# Antibody recognition of a ribosome modulation factor-related protein

A tryptophan stood out from a loop at the edge of an otherwise largely helical site on the target, a ribosome modulation factor-related protein from Gammaproteobacteria. Variants of an antibody Fv were ranked against this site, each compared with the reference, meaning the best design up to that point. All structures and effects on binding were computed predictions, not measurements.

Target sequence: MNIKEIDQPKWSLETLNKAYRKGYLFGLSGESNTHCPYQSEVIAAAWEAGWMDGTTAATDASRQTAIA

Starting Fv: VH: QVQLVQSGAEVKKPGSSVKVSCKASGYTFSRSFISWVRQAPGQGLEYLGIIVVHSGKANYNEKFKGRVTITADKSTSTAYMELSSLRSEDTAVYYCARSLLSVGGPPPALDVWGQGTMVTVSS VL: DVVMTQSPLSLPVTLGQPASISCRSSQSVLGSEGYNLLYWFQQRPGQSPRRLIYEASNRDSGVPDRFSGSGSGTDFTLKISRVEAEDVGVYYCMQSKQGPLTFGQGTKLEIK

This is the structural model for those sequences.
Amino acid sequence: MNIKEIDQPKWSLETLNKAYRKGYLFGLSGESNTHCPYQSEVIAAAWEAGWMDGTTAATDASRQTAIA
Amino acid sequence: QVQLVQSGAEVKKPGSSVKVSCKASGYTFSRSFISWVRQAPGQGLEYLGIIVVHSGKANYNEKFKGRVTITADKSTSTAYMELSSLRSEDTAVYYCARSLLSVGGPPPALDVWGQGTMVTVSS
Amino acid sequence: DVVMTQSPLSLPVTLGQPASISCRSSQSVLGSEGYNLLYWFQQRPGQSPRRLIYEASNRDSGVPDRFSGSGSGTDFTLKISRVEAEDVGVYYCMQSKQGPLTFGQGTKLEIK
Repeated sequence: MNIKEIDQPKWSLETLNKAYRKGYLFGLSGESNTHCPYQSEVIAAAWEAGWMDGTTAATDASRQTAIA
Repeated sequence: QVQLVQSGAEVKKPGSSVKVSCKASGYTFSRSFISWVRQAPGQGLEYLGIIVVHSGKANYNEKFKGRVTITADKSTSTAYMELSSLRSEDTAVYYCARSLLSVGGPPPALDVWGQGTMVTVSS
Repeated sequence: DVVMTQSPLSLPVTLGQPASISCRSSQSVLGSEGYNLLYWFQQRPGQSPRRLIYEASNRDSGVPDRFSGSGSGTDFTLKISRVEAEDVGVYYCMQSKQGPLTFGQGTKLEIK
């Protein structure tokens, strides 16, 4: 894990939630999950969780009304 | 209501392993981190590690140097902590606690705790 | 690791009087988004910890307004305006700015 953190943020609850939010926005916008900017496994895991939730939100919104 | 319910007390011999479970209810388990914290008798709180439930990836306190394994089973909404090569100084109450992931603002940290699991290591 | 230092470690208080607990961190716990990543927990005798204050100054739901948190950066305070019998227990601060998560040593509040 640590060998992948060159020029990357350190682990913290703040960085995990920040990664979740960034992934969420990517998924909401329809972007691919291949755009994860994090090399740390635990931080990248939070980003991917966000991406999946954002993709789900985008899918639900396309049936109803777009959510800002 | 949000709950974390842990497995029952354990008595172990030095050198063995223990696995404590933490069953979550009342919220979306996959949208959380689960942290593990222990408390030796009459002592303070010590962090063991955390898991991102969605992906199953964990991060550990280096003090435990590969003796701790944290996992999650999304199908049963249950997190697990396993501590191996037990020593008498591992005698403690072990707690699970959650942190929610959120889009707005920082996540609540350790806002809900399990009831604790006493692990006694004695020869 | 971020070291969290509480004072006092033992706090005998007369019912109805104020109490004040200090928590100092070895590094700033101010996050990049402007939140102090500092939390206060109460552990009553025989119970698991309960969060009282998040982000230094916000009370959790169901926490009486006699509890308040303040401070910034490295210096934080938990205050109880009028101590009641139910407030007996050990109080811990915790930082979440940097892993591993670290706690203060605890402050044991007792009624004298």

Numbering is sequential along each chain, and residues without a heavy-chain or light-chain label belong to the target. Beyond the tryptophan, W11, one helical stretch presented L13, E14, L16, N17, K18, Y20, R21 and Y24. Another presented V42, a patch of alanines (A45, A46 and A49), E48, M52 and D53.

## The rim of the site and the tryptophan loop

With the heavy-chain K57->L mutation, binding was expected to stay level with the starting reference. The lysine, in CDR-H2, had rested against A45, whereas the leucine lay against E41 and V42. Removing the charge apparently exchanged one modest contact for another, and the mutation was not kept.

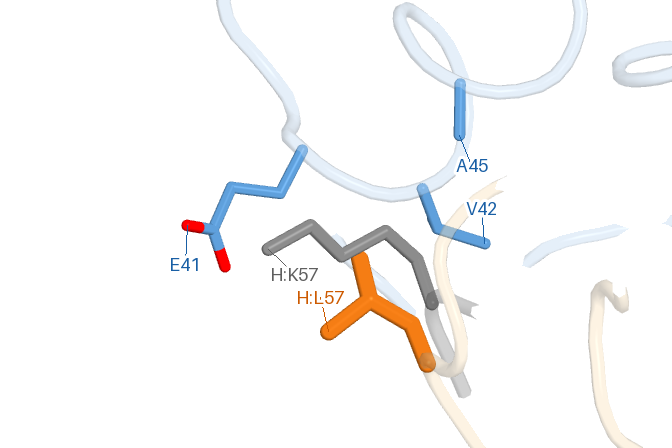
Heavy-chain K57->L is shown with E41, V42 and A45, the old side chain in gray, the new one in orange and the target's residues in blue. Each close-up shows one of several predicted models, with close polar atoms joined by dashes; a bond that most other predictions lack is treated as absent in the text.

In the variant combining heavy-chain I50->T, heavy-chain P107->V and light-chain G31->H, predicted recognition was poorer than in the reference. Beforehand, the isoleucine had packed against W11 and the proline against N17, while the glycine only grazed E14. The variant could not be placed reliably on the target and was dropped. A polar threonine may have been a poor partner for the indole ring, but no single mutation could be blamed.

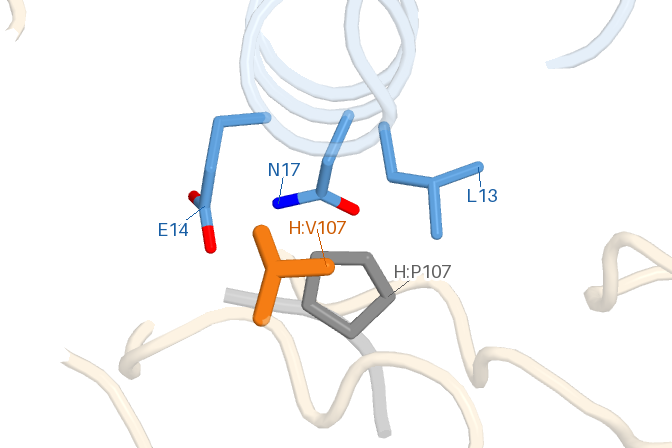
Heavy-chain P107->V is shown with target L13, E14 and N17.

Light-chain Q98->S made no appreciable difference to predicted binding. Glutamine and serine alike only brushed W11 and S12 from CDR-L3, so shortening this polar side chain probably removed little of value. The reference was retained.

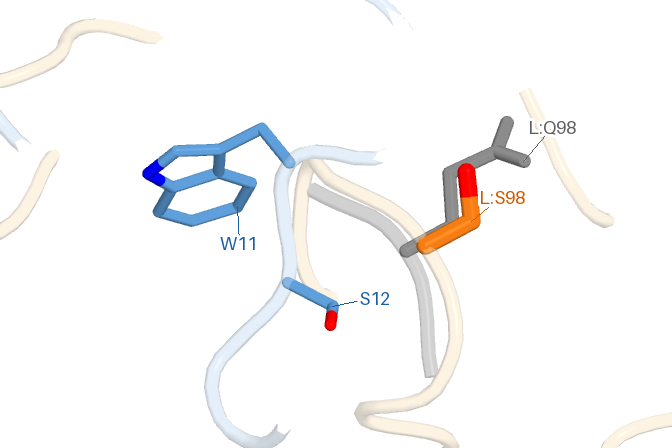
Light-chain Q98->S appears beside target W11 and S12.

Carrying heavy-chain I50->V, the Fv was essentially unchanged in modelled binding. Valine lay against W11 as isoleucine had. Both are hydrophobic and branched at the beta carbon, and the smaller one seemed sufficient to reach the ring, though it was not adopted.

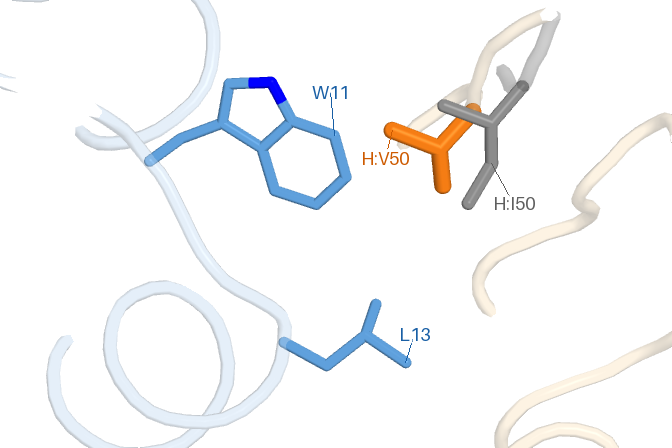
Heavy-chain I50->V is drawn with target W11 and L13.

The heavy-chain K57->H variant was predicted to bind about as well as the reference. Like leucine before it, histidine left A45 for E41 and V42, and heavy-chain P107 also picked up L13. The position appeared tolerant of quite different side chains, and the lysine stayed.

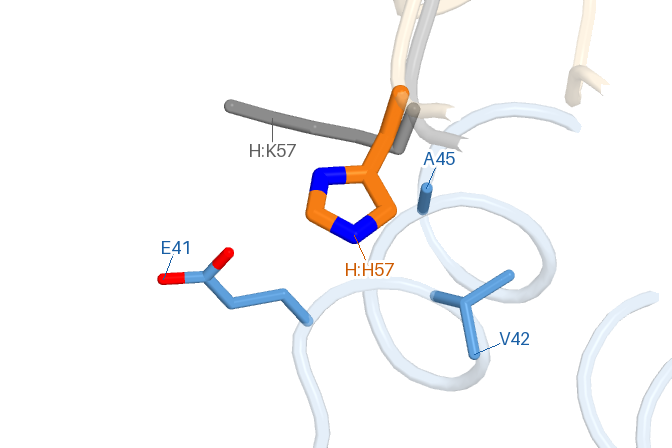
Heavy-chain K57->H is shown near target E41, V42 and A45.

The Fv bearing light-chain L37->Y performed like the reference in the predictions and was not kept. Either side chain packed against E14 from CDR-L1. Elsewhere, R21 lost its salt bridge to light-chain E33 but gained a backbone hydrogen bond with heavy-chain V103. Light-chain E33 drew near the like-charged E14, and heavy-chain R31 lost its packing against D53. These gains and losses may have cancelled.

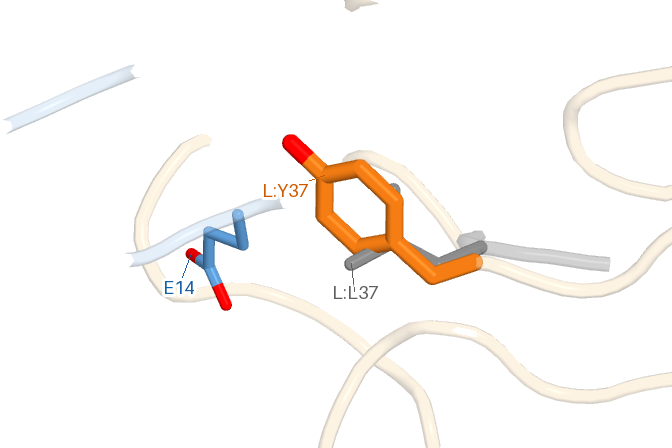
Light-chain L37->Y appears beside target E14.

## The alanine patch and the helix facing CDR-H3

Once heavy-chain V52->F was introduced, binding was expected to increase greatly over the reference. Valine had reached A45 from CDR-H2, and the phenyl ring covered A46 as well. Alanines leave a shallow, nonpolar surface on a helix, which plausibly suited a broad, flat ring better than a short branch.

The neighbouring contacts shifted too: heavy-chain F33 gained W11, heavy-chain I50 gained L13, and heavy-chain H54 gained A45. Light-chain S96 gave up its packing against L13, and backbone hydrogen bonds were lost from light-chain K97 to S12 and from light-chain G99 to W11. The added packing seemed to outweigh these losses, and this variant became the reference.

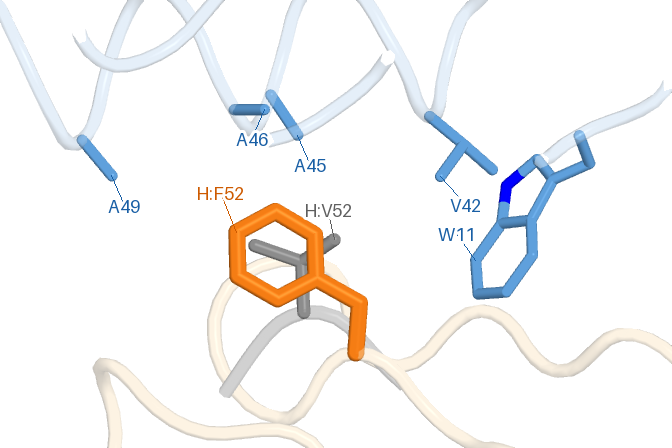
Heavy-chain V52->F is drawn with target W11, V42, A45, A46 and A49.

In the variant with heavy-chain L101->P, light-chain G31->A and light-chain G99->R, computed recognition was far poorer than in the new reference. The leucine, in CDR-H3, had lain against N17 and Y20, while the glycines made little or no steady contact. No dependable bound arrangement emerged, and the variant was discarded. Proline might have distorted the loop, or the replacements for glycine might have crowded it against its neighbours, but the causes could not be separated.

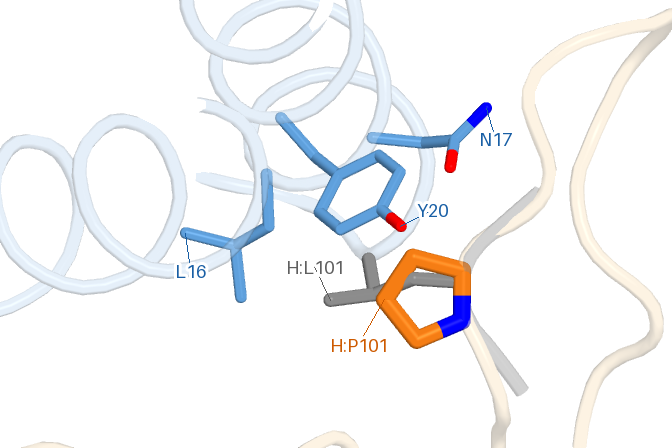
Heavy-chain L101->P is shown with target L16, N17 and Y20.

Heavy-chain S102->A left predicted binding much as it was. The hydrogen bond to N17 survived, as might be expected of one made through the backbone, and heavy-chain L101 added a contact with L16. The hydroxyl appeared dispensable, but the reference stood.

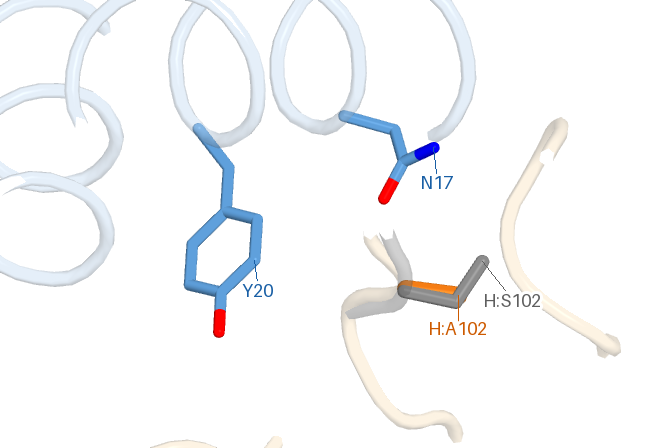
Heavy-chain S102->A appears beside target N17 and Y20.

Carrying heavy-chain S55->G, the Fv was impaired in predicted binding, so serine was retained. Both residues only skimmed A45, and heavy-chain L101 again gained L16, so the contacts did not explain the decline. Glycine may have made CDR-H2 too flexible.

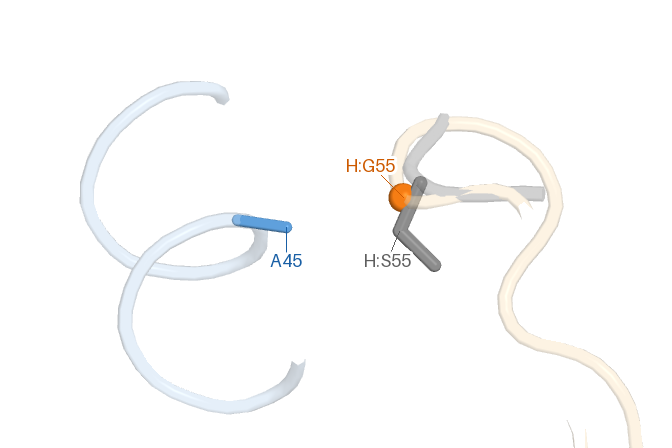
Heavy-chain S55->G is drawn near target A45.

The heavy-chain S99->F variant was predicted to bind worse than the reference and was set aside. At the base of CDR-H3, phenylalanine met L13 just as serine had. Heavy-chain L101 gained L16 and A46, but heavy-chain I50 lost L13 and heavy-chain H54 lost A49. The extra bulk found no new partner of its own and perhaps disturbed the seating of CDR-H2.

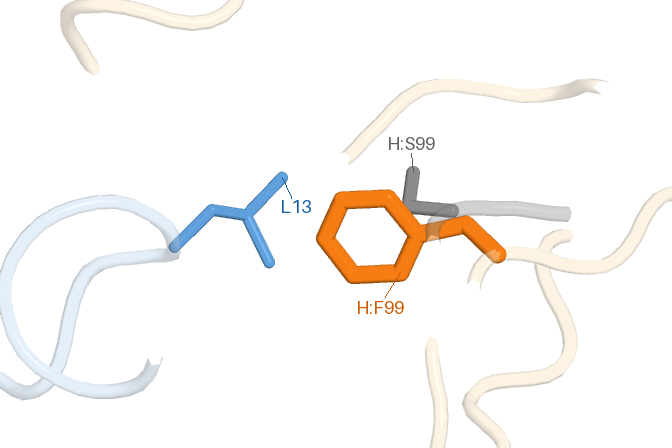
Heavy-chain S99->F is shown with target L13.

## The charged face and the surface around Y20

The Fv bearing light-chain G31->R, S32->I and E33->W fell far short of the reference in the predictions and was rejected. In the reference, the glycine barely reached E14, but the serine hydrogen-bonded to E14 and K18. The glutamate, although close to the like charge of E14, lay against K18 and formed a salt bridge with R21. The variant had no trustworthy placement. Hydrophobic replacements could not supply those side-chain bonds, a likely cause, though none of the mutations was tested alone.

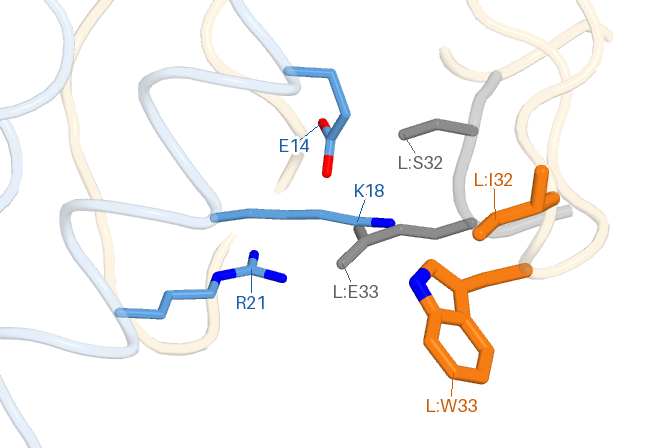
Light-chain S32->I and E33->W appear with target E14, K18 and R21.

With heavy-chain I50->L, light-chain E33->K and light-chain K97->S together, binding was expected to fall far below that of the reference. The isoleucine had packed against W11 and L13, the glutamate had paired with R21, and the original lysine had only brushed S12 and E14. The new contacts could not be modelled with confidence. A positive charge facing K18 and R21 was a reasonable suspect, but altered packing near W11 could also have contributed. None of the mutations was kept.

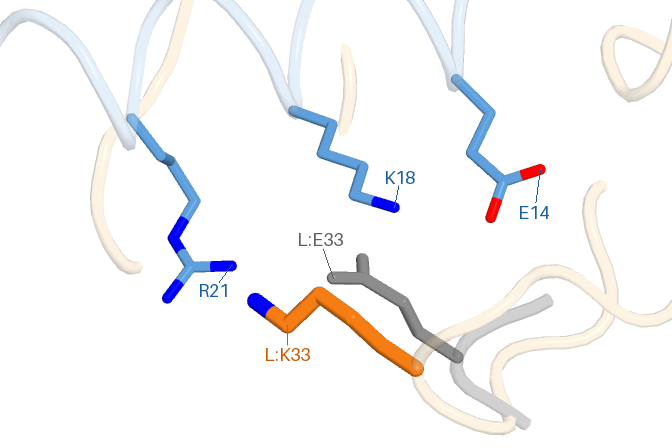
Light-chain E33->K is drawn with target E14, K18 and R21.

In the heavy-chain L101->I variant, predicted recognition was far poorer than in the reference. Isoleucine held Y20 but lost N17. Packing also lapsed between heavy-chain F33 and W11, heavy-chain H54 and A45, and light-chain E33 and K18. Moving the branch closer to the backbone may have shifted the fit of the whole Fv, even with size and hydrophobicity conserved. Leucine was retained.

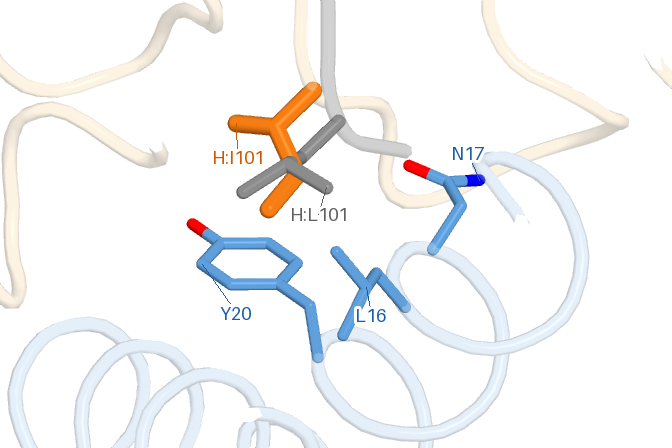
Heavy-chain L101->I is shown with target L16, N17 and Y20.

Heavy-chain L101->Y made the Fv bind worse in the prediction. Tyrosine kept N17 and Y20 and extended to L16 and A46, and light-chain E33 gained a backbone hydrogen bond to E14. However, heavy-chain F33 lost W11, heavy-chain I50 lost L13, and heavy-chain F52 lost A45. The ring seemed to win its contacts at the expense of its neighbours, and the reference again stood.

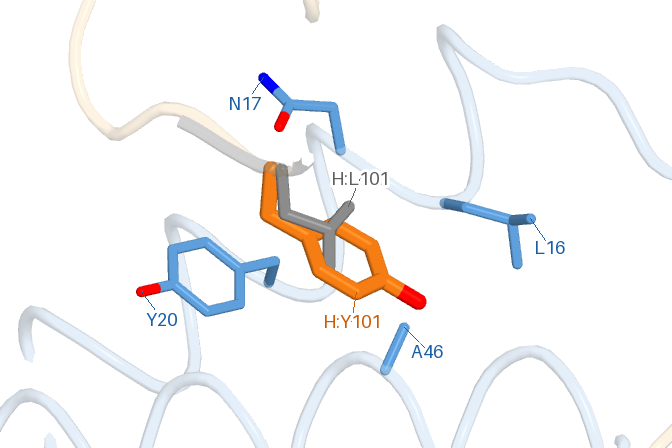
Heavy-chain L101->Y appears among target L16, N17, Y20 and A46.

## The M52 flank and the periphery

Carrying heavy-chain H54->Y, the Fv was improved in predicted binding. Histidine had covered A45 and A49, and tyrosine kept both while reaching M52. Light-chain E33 also gained a backbone hydrogen bond to E14. The longer aromatic side chain probably made better use of the nonpolar strip from the alanines to the methionine. This variant became the reference.

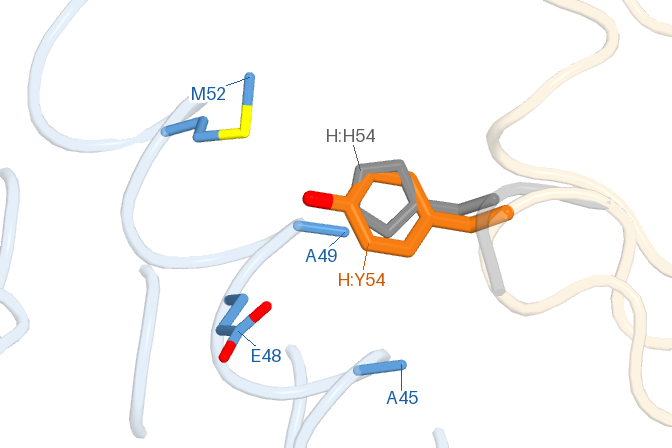
Heavy-chain H54->Y is drawn with target A45, E48, A49 and M52.

The variant adding heavy-chain K57->A, heavy-chain P107->I and light-chain G99->L was predicted to bind better than that reference and replaced it. The lysine had by then been packing against E41 and V42, with a salt bridge to E41, and alanine kept only V42. Isoleucine lay against E14 where proline had met L13 and N17, and leucine packed against W11, which glycine had scarcely reached.

Elsewhere, heavy-chain F52 gained L16 and heavy-chain Y54 hydrogen-bonded to E48, while hydrogen bonds from the heavy-chain G105 backbone to R21 and from light-chain S32 to K18 were lost. Fuller burial of the tryptophan may have helped, but the gain could be assigned only to the mutations as a set.

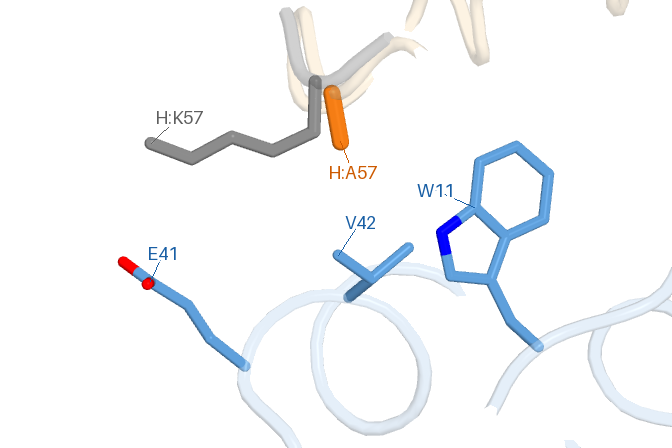
Heavy-chain K57->A is shown with target W11, E41 and V42.

## The interface as a whole

The best design overall carried heavy-chain V52->F, H54->Y, K57->A and P107->I with light-chain G99->L. It was predicted to bind far better than the starting Fv, and its interface was modelled with confidence.

Final Fv: VH: QVQLVQSGAEVKKPGSSVKVSCKASGYTFSRSFISWVRQAPGQGLEYLGIIFVYSGAANYNEKFKGRVTITADKSTSTAYMELSSLRSEDTAVYYCARSLLSVGGPIPALDVWGQGTMVTVSS VL: DVVMTQSPLSLPVTLGQPASISCRSSQSVLGSEGYNLLYWFQQRPGQSPRRLIYEASNRDSGVPDRFSGSGSGTDFTLKISRVEAEDVGVYYCMQSKQLPLTFGQGTKLEIK

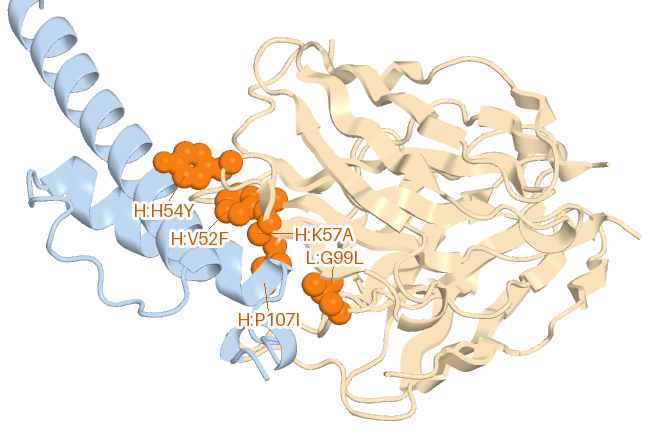
The whole final complex is shown with the target in pale blue, the Fv in pale orange and the side chains that differ from the start as orange spheres.

The predictions most clearly favored aromatic side chains over the alanine patch: phenylalanine at heavy-chain 52, and tyrosine at heavy-chain 54, where it also reached E48 and M52. The favored design surrounded W11 with hydrophobic residues, namely heavy-chain F33, heavy-chain I50 and light-chain L99. It held the N17 and Y20 surface with leucine at heavy-chain 101 and a backbone hydrogen bond from heavy-chain 102. It also kept polar partners for the target's charges: light-chain S32 for E14, light-chain E33 for R21, and heavy-chain R31 for D53. Heavy-chain 57 did not appear to need a charge.

The predictions disfavored isoleucine or tyrosine at heavy-chain 101, phenylalanine at heavy-chain 99 and glycine at heavy-chain 55. Combinations that made light-chain 32 and 33 hydrophobic, or reversed the charge at light-chain 33, also fared badly. On the whole, added bulk was favored where it covered shallow nonpolar surface and left the surrounding heavy-chain packing intact.